Mutations in a minibinder against Thermus thioredoxin

The binder covers a largely helical surface of Thermus thioredoxin, where proline, tyrosine and phenylalanine side chains lie among polar and charged ones. All structures and binding outcomes here come from computation, not from experiment.

Target sequence: MYVYRVLQAALLSLLALAWAQADFGRWYPYSEALALGERWGRMVVVYFHSPACPYCDQMNTFVLSDPRVEALLRERYVVASVNTYTPEGQALARRYRVPGTPTFVFLALRKGAWEEVGRIFGSRPRTEFLAELQKMCAKGGACE

Starting design, a 68-residue minibinder: SDAEAVELFREYFRRNPEKARTFGLDDDADRQLASLTRGQLETLLRLAQSPEAGAFFDEPFLRELARR

Folding the sequences together gives this model.
Amino acid sequence: MYVYRVLQAALLSLLALAWAQADFGRWYPYSEALALGERWGRMVVVYFHSPACPYCDQMNTFVLSDPRVEALLRERYVVASVNTYTPEGQALARRYRVPGTPTFVFLALRKGAWEEVGRIFGSRPRTEFLAELQKMCAKGGACE
Amino acid sequence: SDAEAVELFREYFRRNPEKARTFGLDDDADRQLASLTRGQLETLLRLAQSPEAGAFFDEPFLRELARR
Repeated sequence: MYVYRVLQAALLSLLALAWAQADFGRWYPYSEALALGERWGRMVVVYFHSPACPYCDQMNTFVLSDPRVEALLRERYVVASVNTYTPEGQALARRYRVPGTPTFVFLALRKGAWEEVGRIFGSRPRTEFLAELQKMCAKGGACE
Repeated sequence: SDAEAVELFREYFRRNPEKARTFGLDDDADRQLASLTRGQLETLLRLAQSPEAGAFFDEPFLRELARR
């Protein structure tokens, strides 16, 4: 089964690298996303979505899946995925005063506190969404 | 058929570029729609059948799509 002492140490090192690589373009639970954002020095974008949301389907299928958007999110953000149908998602949506889905709330870590620097309510075409990601990153000061 | 649905969506977005922009399609919507994955086509069909279909598609198009 697992008998290789030396290979086991190498495997653990490779798993650590794979974990870091697997973070590109991944979506995380809210609390984990904040922890990773702090650890990696990145902004967090909190994505509020729901299963019965046609505009979320459009965003997921045609905008968030675009390689340019994925690359920008991977390089400059950690994505917190919040399903508003869950109890935690409903509580977060109330806390952030989210009016509906999709909603993107942009957070920057400032003096030990996560602060909202902007938001997008509703869907956007991919070119406009790319521009918003660059704008929010500049506002957060984490992209320079 | 899938090909007929793709052609209907291509004609619709060609005539309605602001709707194409909502889906993240650019100036080459015809080429992007010709290379749709099955999952992307299924998403468009699901949106056309949803209660919010009017936000994405006009009523004459929805009737034509439903005929097929």

Initially, the binder's second and fourth helices meet the target around Gln58, Thr61 and Phe62, and a following loop covers target Pro54 and Tyr55. Each variant is made from the working design, the best so far, and compared with it. Mutated residues always belong to the binder.

Variant 1. Thr22 to Ile and Glu52 to Phe alter a second-helix residue with a backbone hydrogen bond to target Gln58 and a loop residue resting on target Pro54. The variant comes out about level in the prediction and is not kept. The pose shifts, but both contacts persist, and Ile22 adds packing against Gln58 without evident benefit.

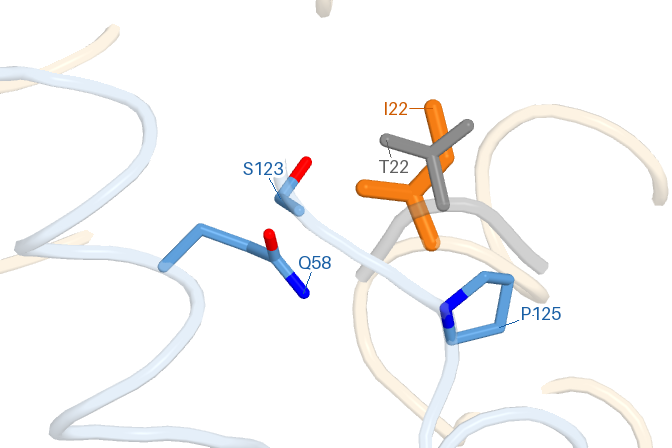
Thr22 to Ile beside target Gln58, Ser123 and Pro125, with the old side chain gray, the new one orange and target residues blue. These views use one predicted model apiece and draw its polar contacts as dashes; the description keeps to bonds found in a majority of the models.

Variant 2. Ala55 to Lys and Phe56 to Lys change two loop residues that touch target Tyr55, with Phe56 also reaching target Pro54. The pair comes out behind in the prediction. No reliable pose emerges, plausibly because charged, flexible lysines cover these two rings poorly.

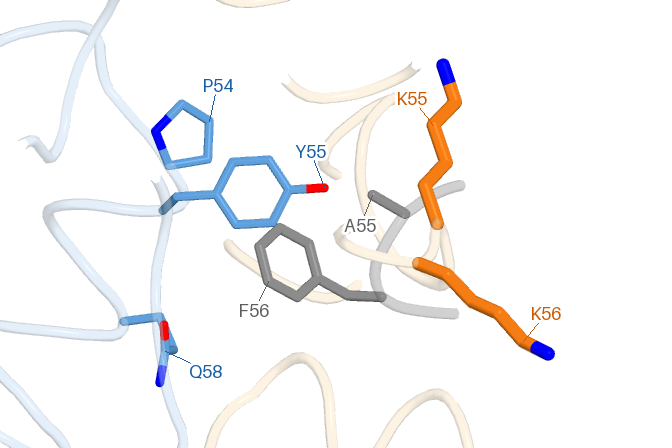
Ala55 to Lys and Phe56 to Lys, overlaid on the earlier pose, with target Pro54, Tyr55 and Gln58.

Variant 3. Arg21 to Gln replaces the second-helix salt bridge partner of target Glu128, while Phe56 to Glu replaces the ring against target Pro54 and Tyr55. The prediction puts this variant behind. Its placement is uncertain, and losing either the charge pair or the aromatic packing could be responsible.

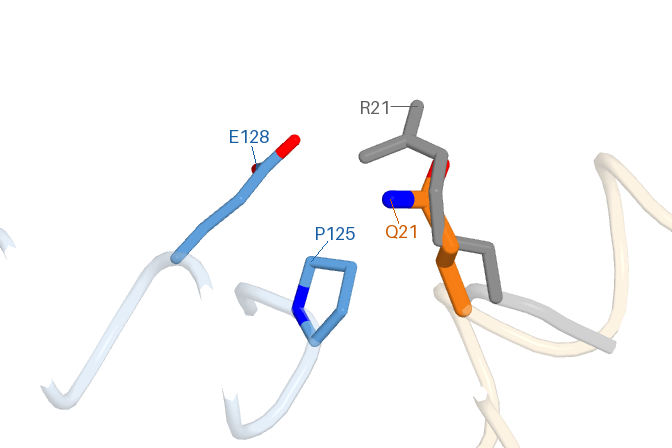
Arg21 to Gln, overlaid on the earlier pose, with target Pro125 and Glu128.

Variant 4. Glu52 to Tyr changes a loop contact with target Pro54. The predicted result is essentially a tie, and the working design stands. Tyrosine also lies against the proline, suggesting that this contact needs no negative charge and gains little from a ring.

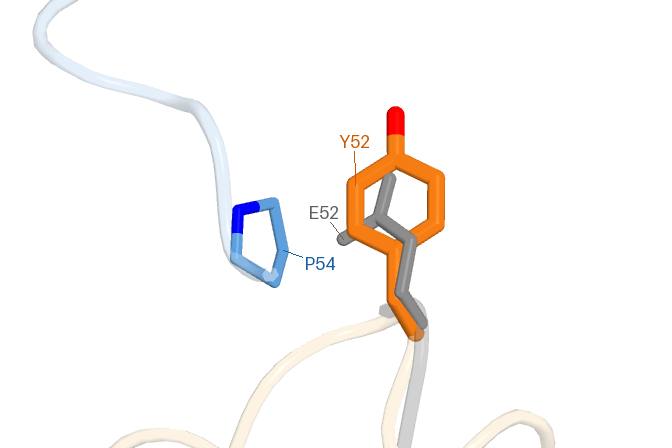
Glu52 to Tyr beside target Pro54.

Variant 5. Gly24 to Val adds a side chain to a loop residue with a backbone hydrogen bond to target Arg126. It finishes roughly even in the prediction and is set aside. Valine trades that bond for packing against target Gln58, Val63, Ser123 and Arg124. Binder Gln32 reaches target Arg126 and binder Gln40 bonds to the backbone of target Thr61, but binder Thr22 loses its hydrogen bond. Gains and losses may cancel.

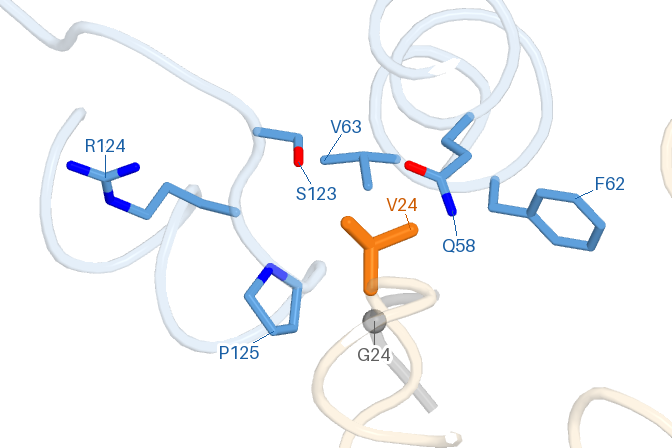
Gly24 to Val, with the old binder overlaid on the new pose, near target Gln58, Val63, Ser123 and Arg124.

Variant 6. Leu44 to Met alters a fourth-helix residue lying against target Phe62. Neither design leads clearly in the prediction, so leucine stays. Methionine preserves the contact, consistent with either nonpolar chain suiting the ring. Binder Leu47 gains target Gln58, while binder Thr22 loses its bond there and binder Phe56 leaves target Pro54.

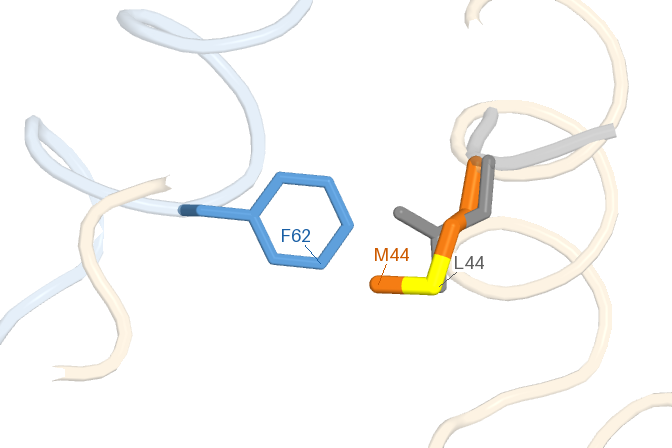
Leu44 to Met beside target Phe62.

Variant 7. Phe56 to Tyr adds a hydroxyl to the ring covering target Pro54 and Tyr55. This variant falls behind in the prediction. It cannot be placed with confidence, which suggests that the site tolerates little extra polarity or length.

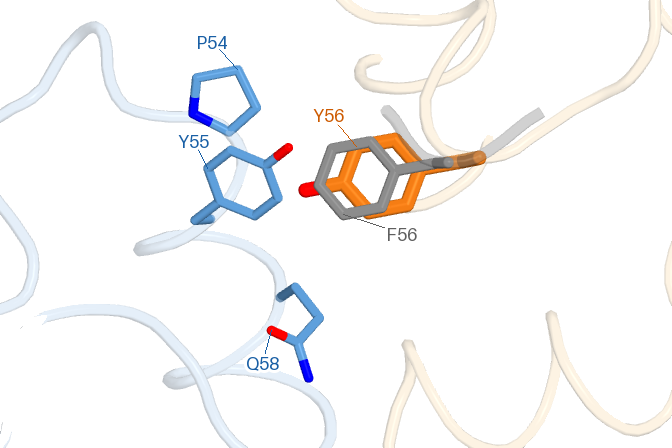
Phe56 to Tyr with target Pro54, Tyr55 and Gln58.

Variant 8. Arg21 to Met and Glu52 to Asn neutralize the residues that pair with target Glu128 and touch target Pro54, respectively. Together they come out behind in the prediction, without a dependable pose. Because position 52 accepts other neutral residues, the missing salt bridge is the likelier cause, although it is not isolated.

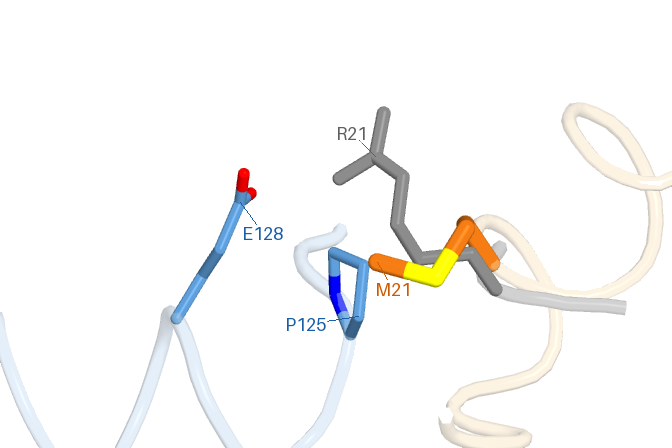
Arg21 to Met near target Pro125 and Glu128.

Variant 9. Arg31 to Glu reverses a third-helix charge with no steady target contact, and Leu47 to Ile reshapes a fourth-helix contact with target Pro54. The variant comes out ahead in the prediction and becomes the working design. Ile47 spans target Pro54, Asp57 and Gln58, while Glu31 still lacks a steady partner. Binder Leu25 now meets target Phe62, and binder Asp26 bonds to the backbone of target Thr127. Altered packing or an indirect charge effect could explain the gain.

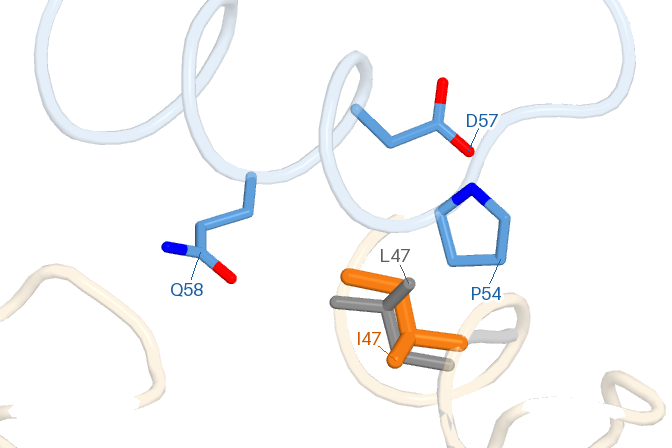
Leu47 to Ile with target Pro54, Asp57 and Gln58.

Variant 10. Thr43 to Asn is combined with Glu52 to Leu. The fourth-helix threonine touches target Asp57 and Thr61 and hydrogen-bonds to the latter, while the glutamate rests on target Pro54. In the prediction, the pair lands far behind. No trustworthy pose remains, perhaps because asparagine cannot reproduce threonine's compact pairing of hydroxyl and methyl groups, though leucine may contribute.

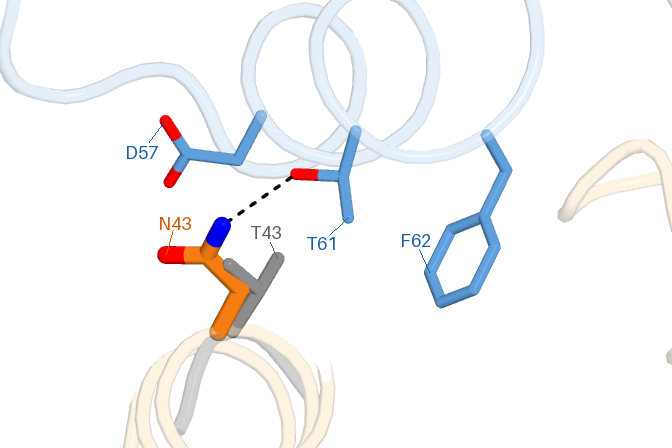
Thr43 to Asn near target Asp57, Thr61 and Phe62.

Variant 11. Phe56 to Arg replaces a ring that now touches target Pro54, Tyr55 and Gln58. The prediction leaves it far behind, with its position on the target unresolved. Every replacement tried here is more polar than phenylalanine, so this patch probably favors a nonpolar partner.

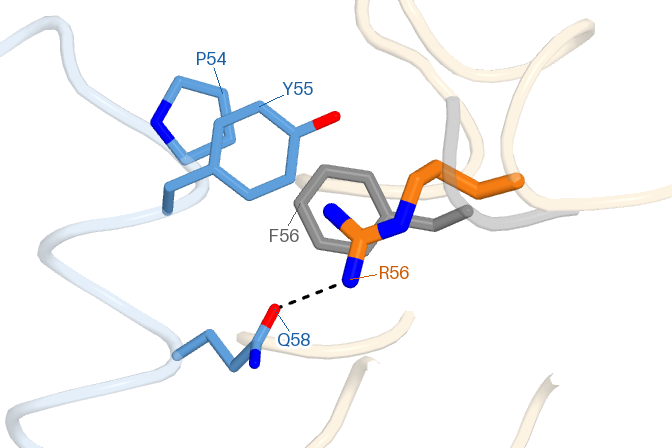
Phe56 to Arg with target Pro54, Tyr55 and Gln58.

Variant 12. Phe23 to Leu changes a second-helix residue that lies against target Gln58 and Phe62 and makes a backbone hydrogen bond to Gln58. It comes out far ahead in the prediction and is carried forward. Leucine retains the bond and the Phe62 contact. Binder Leu25 gains target Arg126, and binder Asp26 and Asp27 settle against target Thr127, although binder Ile47 loses target Pro54 and Asp57. The smaller side chain may let the adjoining loop sit closer.

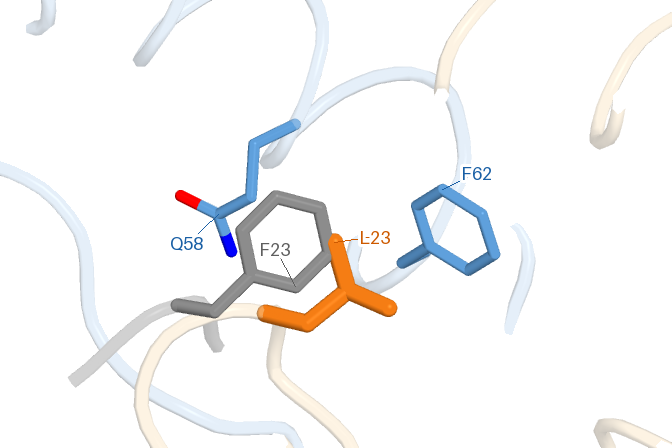
Phe23 to Leu beside target Gln58 and Phe62.

Variant 13. Asp27 to Ser alters a loop residue that forms a salt bridge with target Arg68, touches target Thr127 and sits near the like charge of target Asp66. The variant drops far behind in the prediction. Serine makes no steady contact, and binder Leu25 and Asp26 lose target Arg126 and Pro125, respectively. The salt bridge probably anchors the loop, outweighing any repulsion.

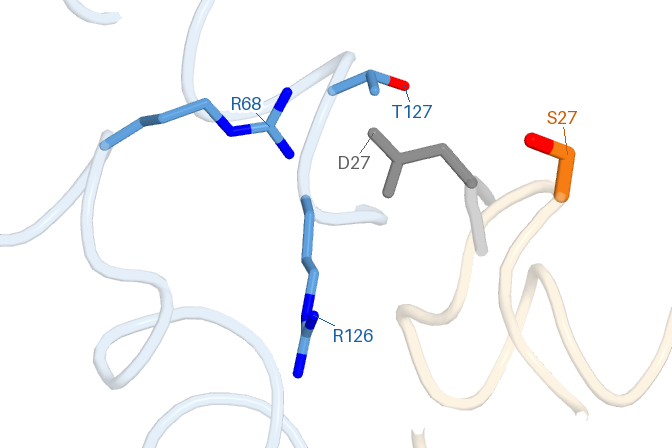
Asp27 to Ser with target Arg68, Arg126 and Thr127.

Variant 14. Thr22 to Tyr enlarges a residue that only grazes target Gln58, and Thr43 to Phe replaces one that touches target Asp57 and bonds to target Thr61. This combination comes out far behind in the prediction and has no reliable pose. Phenylalanine cannot make that bond and may crowd the target helix, but the two effects are not separated.

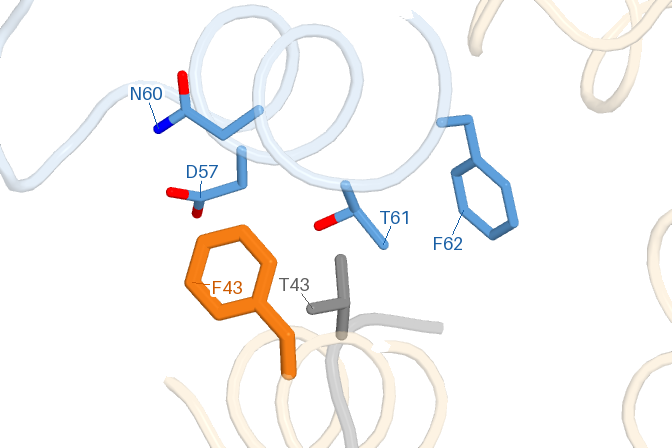
Thr43 to Phe near target Asp57, Asn60, Thr61 and Phe62.

Variant 15. Leu23 to Asn accompanies Asp26 to Phe. The leucine side chain covers target Phe62, while the aspartate touches target Pro125 and bonds to both backbone and side chain of target Thr127. The prediction places the variant far behind, with an uncertain pose. Both swaps plausibly mismatch the surface, putting an amide beside a ring and a ring beside hydrogen-bond donors.

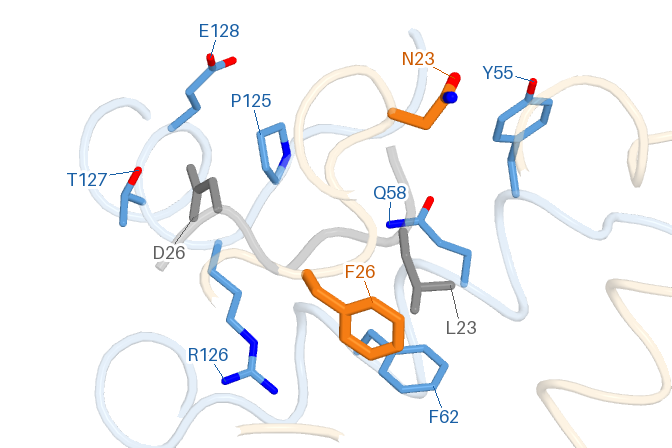
Leu23 to Asn and Asp26 to Phe, overlaid on the earlier pose, near target Gln58, Phe62, Pro125 and Thr127.

Variant 16. Asp26 to Trp replaces the same partner of target Thr127, and Leu36 to Asp changes a loop residue that just brushes target Phe62. The result is far behind in the prediction. No pose is well supported, and either the lost hydrogen bonds or a new charge near the nonpolar ring could account for this.

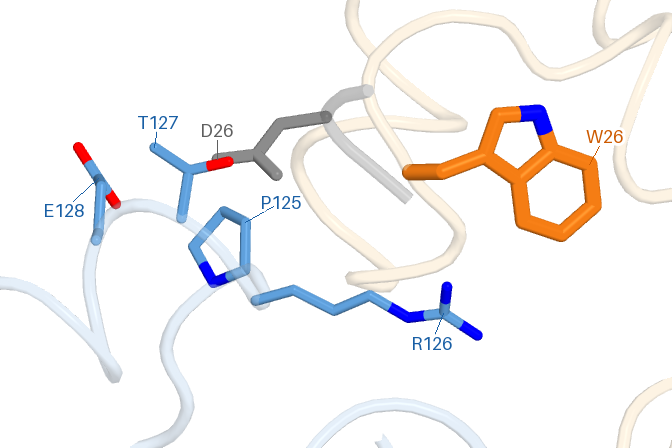
Asp26 to Trp with target Pro125, Arg126, Thr127 and Glu128.

Variant 17. Ile47 to Leu restores the original residue at a position now touching target Gln58, and Glu52 to Ala shortens the side chain on target Pro54. The pair comes out ahead in the prediction and is kept. Both new residues lie against Pro54. A more nonpolar cover may suit the proline, but neither mutation can be credited alone.

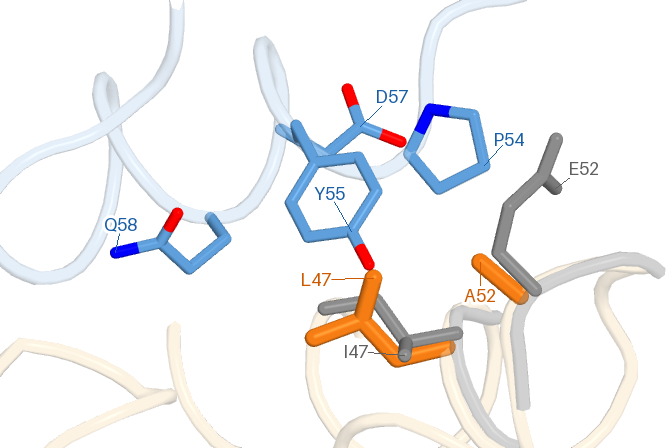
Ile47 to Leu and Glu52 to Ala with target Pro54, Tyr55, Asp57 and Gln58.

Variant 17 is the best design overall, far ahead of the start in the prediction and with a confidently modelled interface. It carries Phe23 to Leu, Arg31 to Glu and Glu52 to Ala.

Final design: SDAEAVELFREYFRRNPEKARTLGLDDDADEQLASLTRGQLETLLRLAQSPAAGAFFDEPFLRELARR

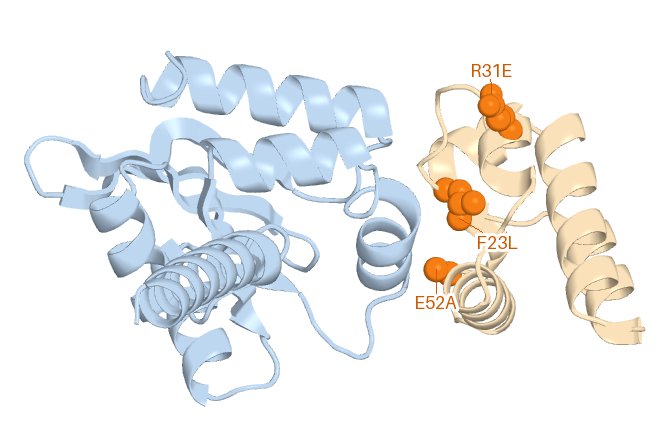
The final complex, with the target pale blue, the binder pale orange and side chains that differ from the start as orange spheres.

The predictions favor nonpolar cover for the target's rings. Binder Leu23, Leu25 and Leu44 meet target Phe62, with leucine much preferred to phenylalanine at 23 and methionine tolerated at 44. Binder Phe56 covers target Tyr55, while binder Leu47 and Ala52 cover target Pro54, although position 52 accepts several side chains.

Around this packing, the predictions favor matched polar partners. The clearest case is binder Asp27 opposite target Arg68. Binder Asp26 with target Thr127, binder Thr43 with target Thr61 and binder Arg21 with target Glu128 also appear worth keeping, though that evidence comes from paired mutations. The predictions disfavor polar or charged replacements at binder position 56 and loss of the acid at 27. Less certainly, they disfavor bulky rings at 26 or 43, a polar residue at 23 and a neutral one at 21.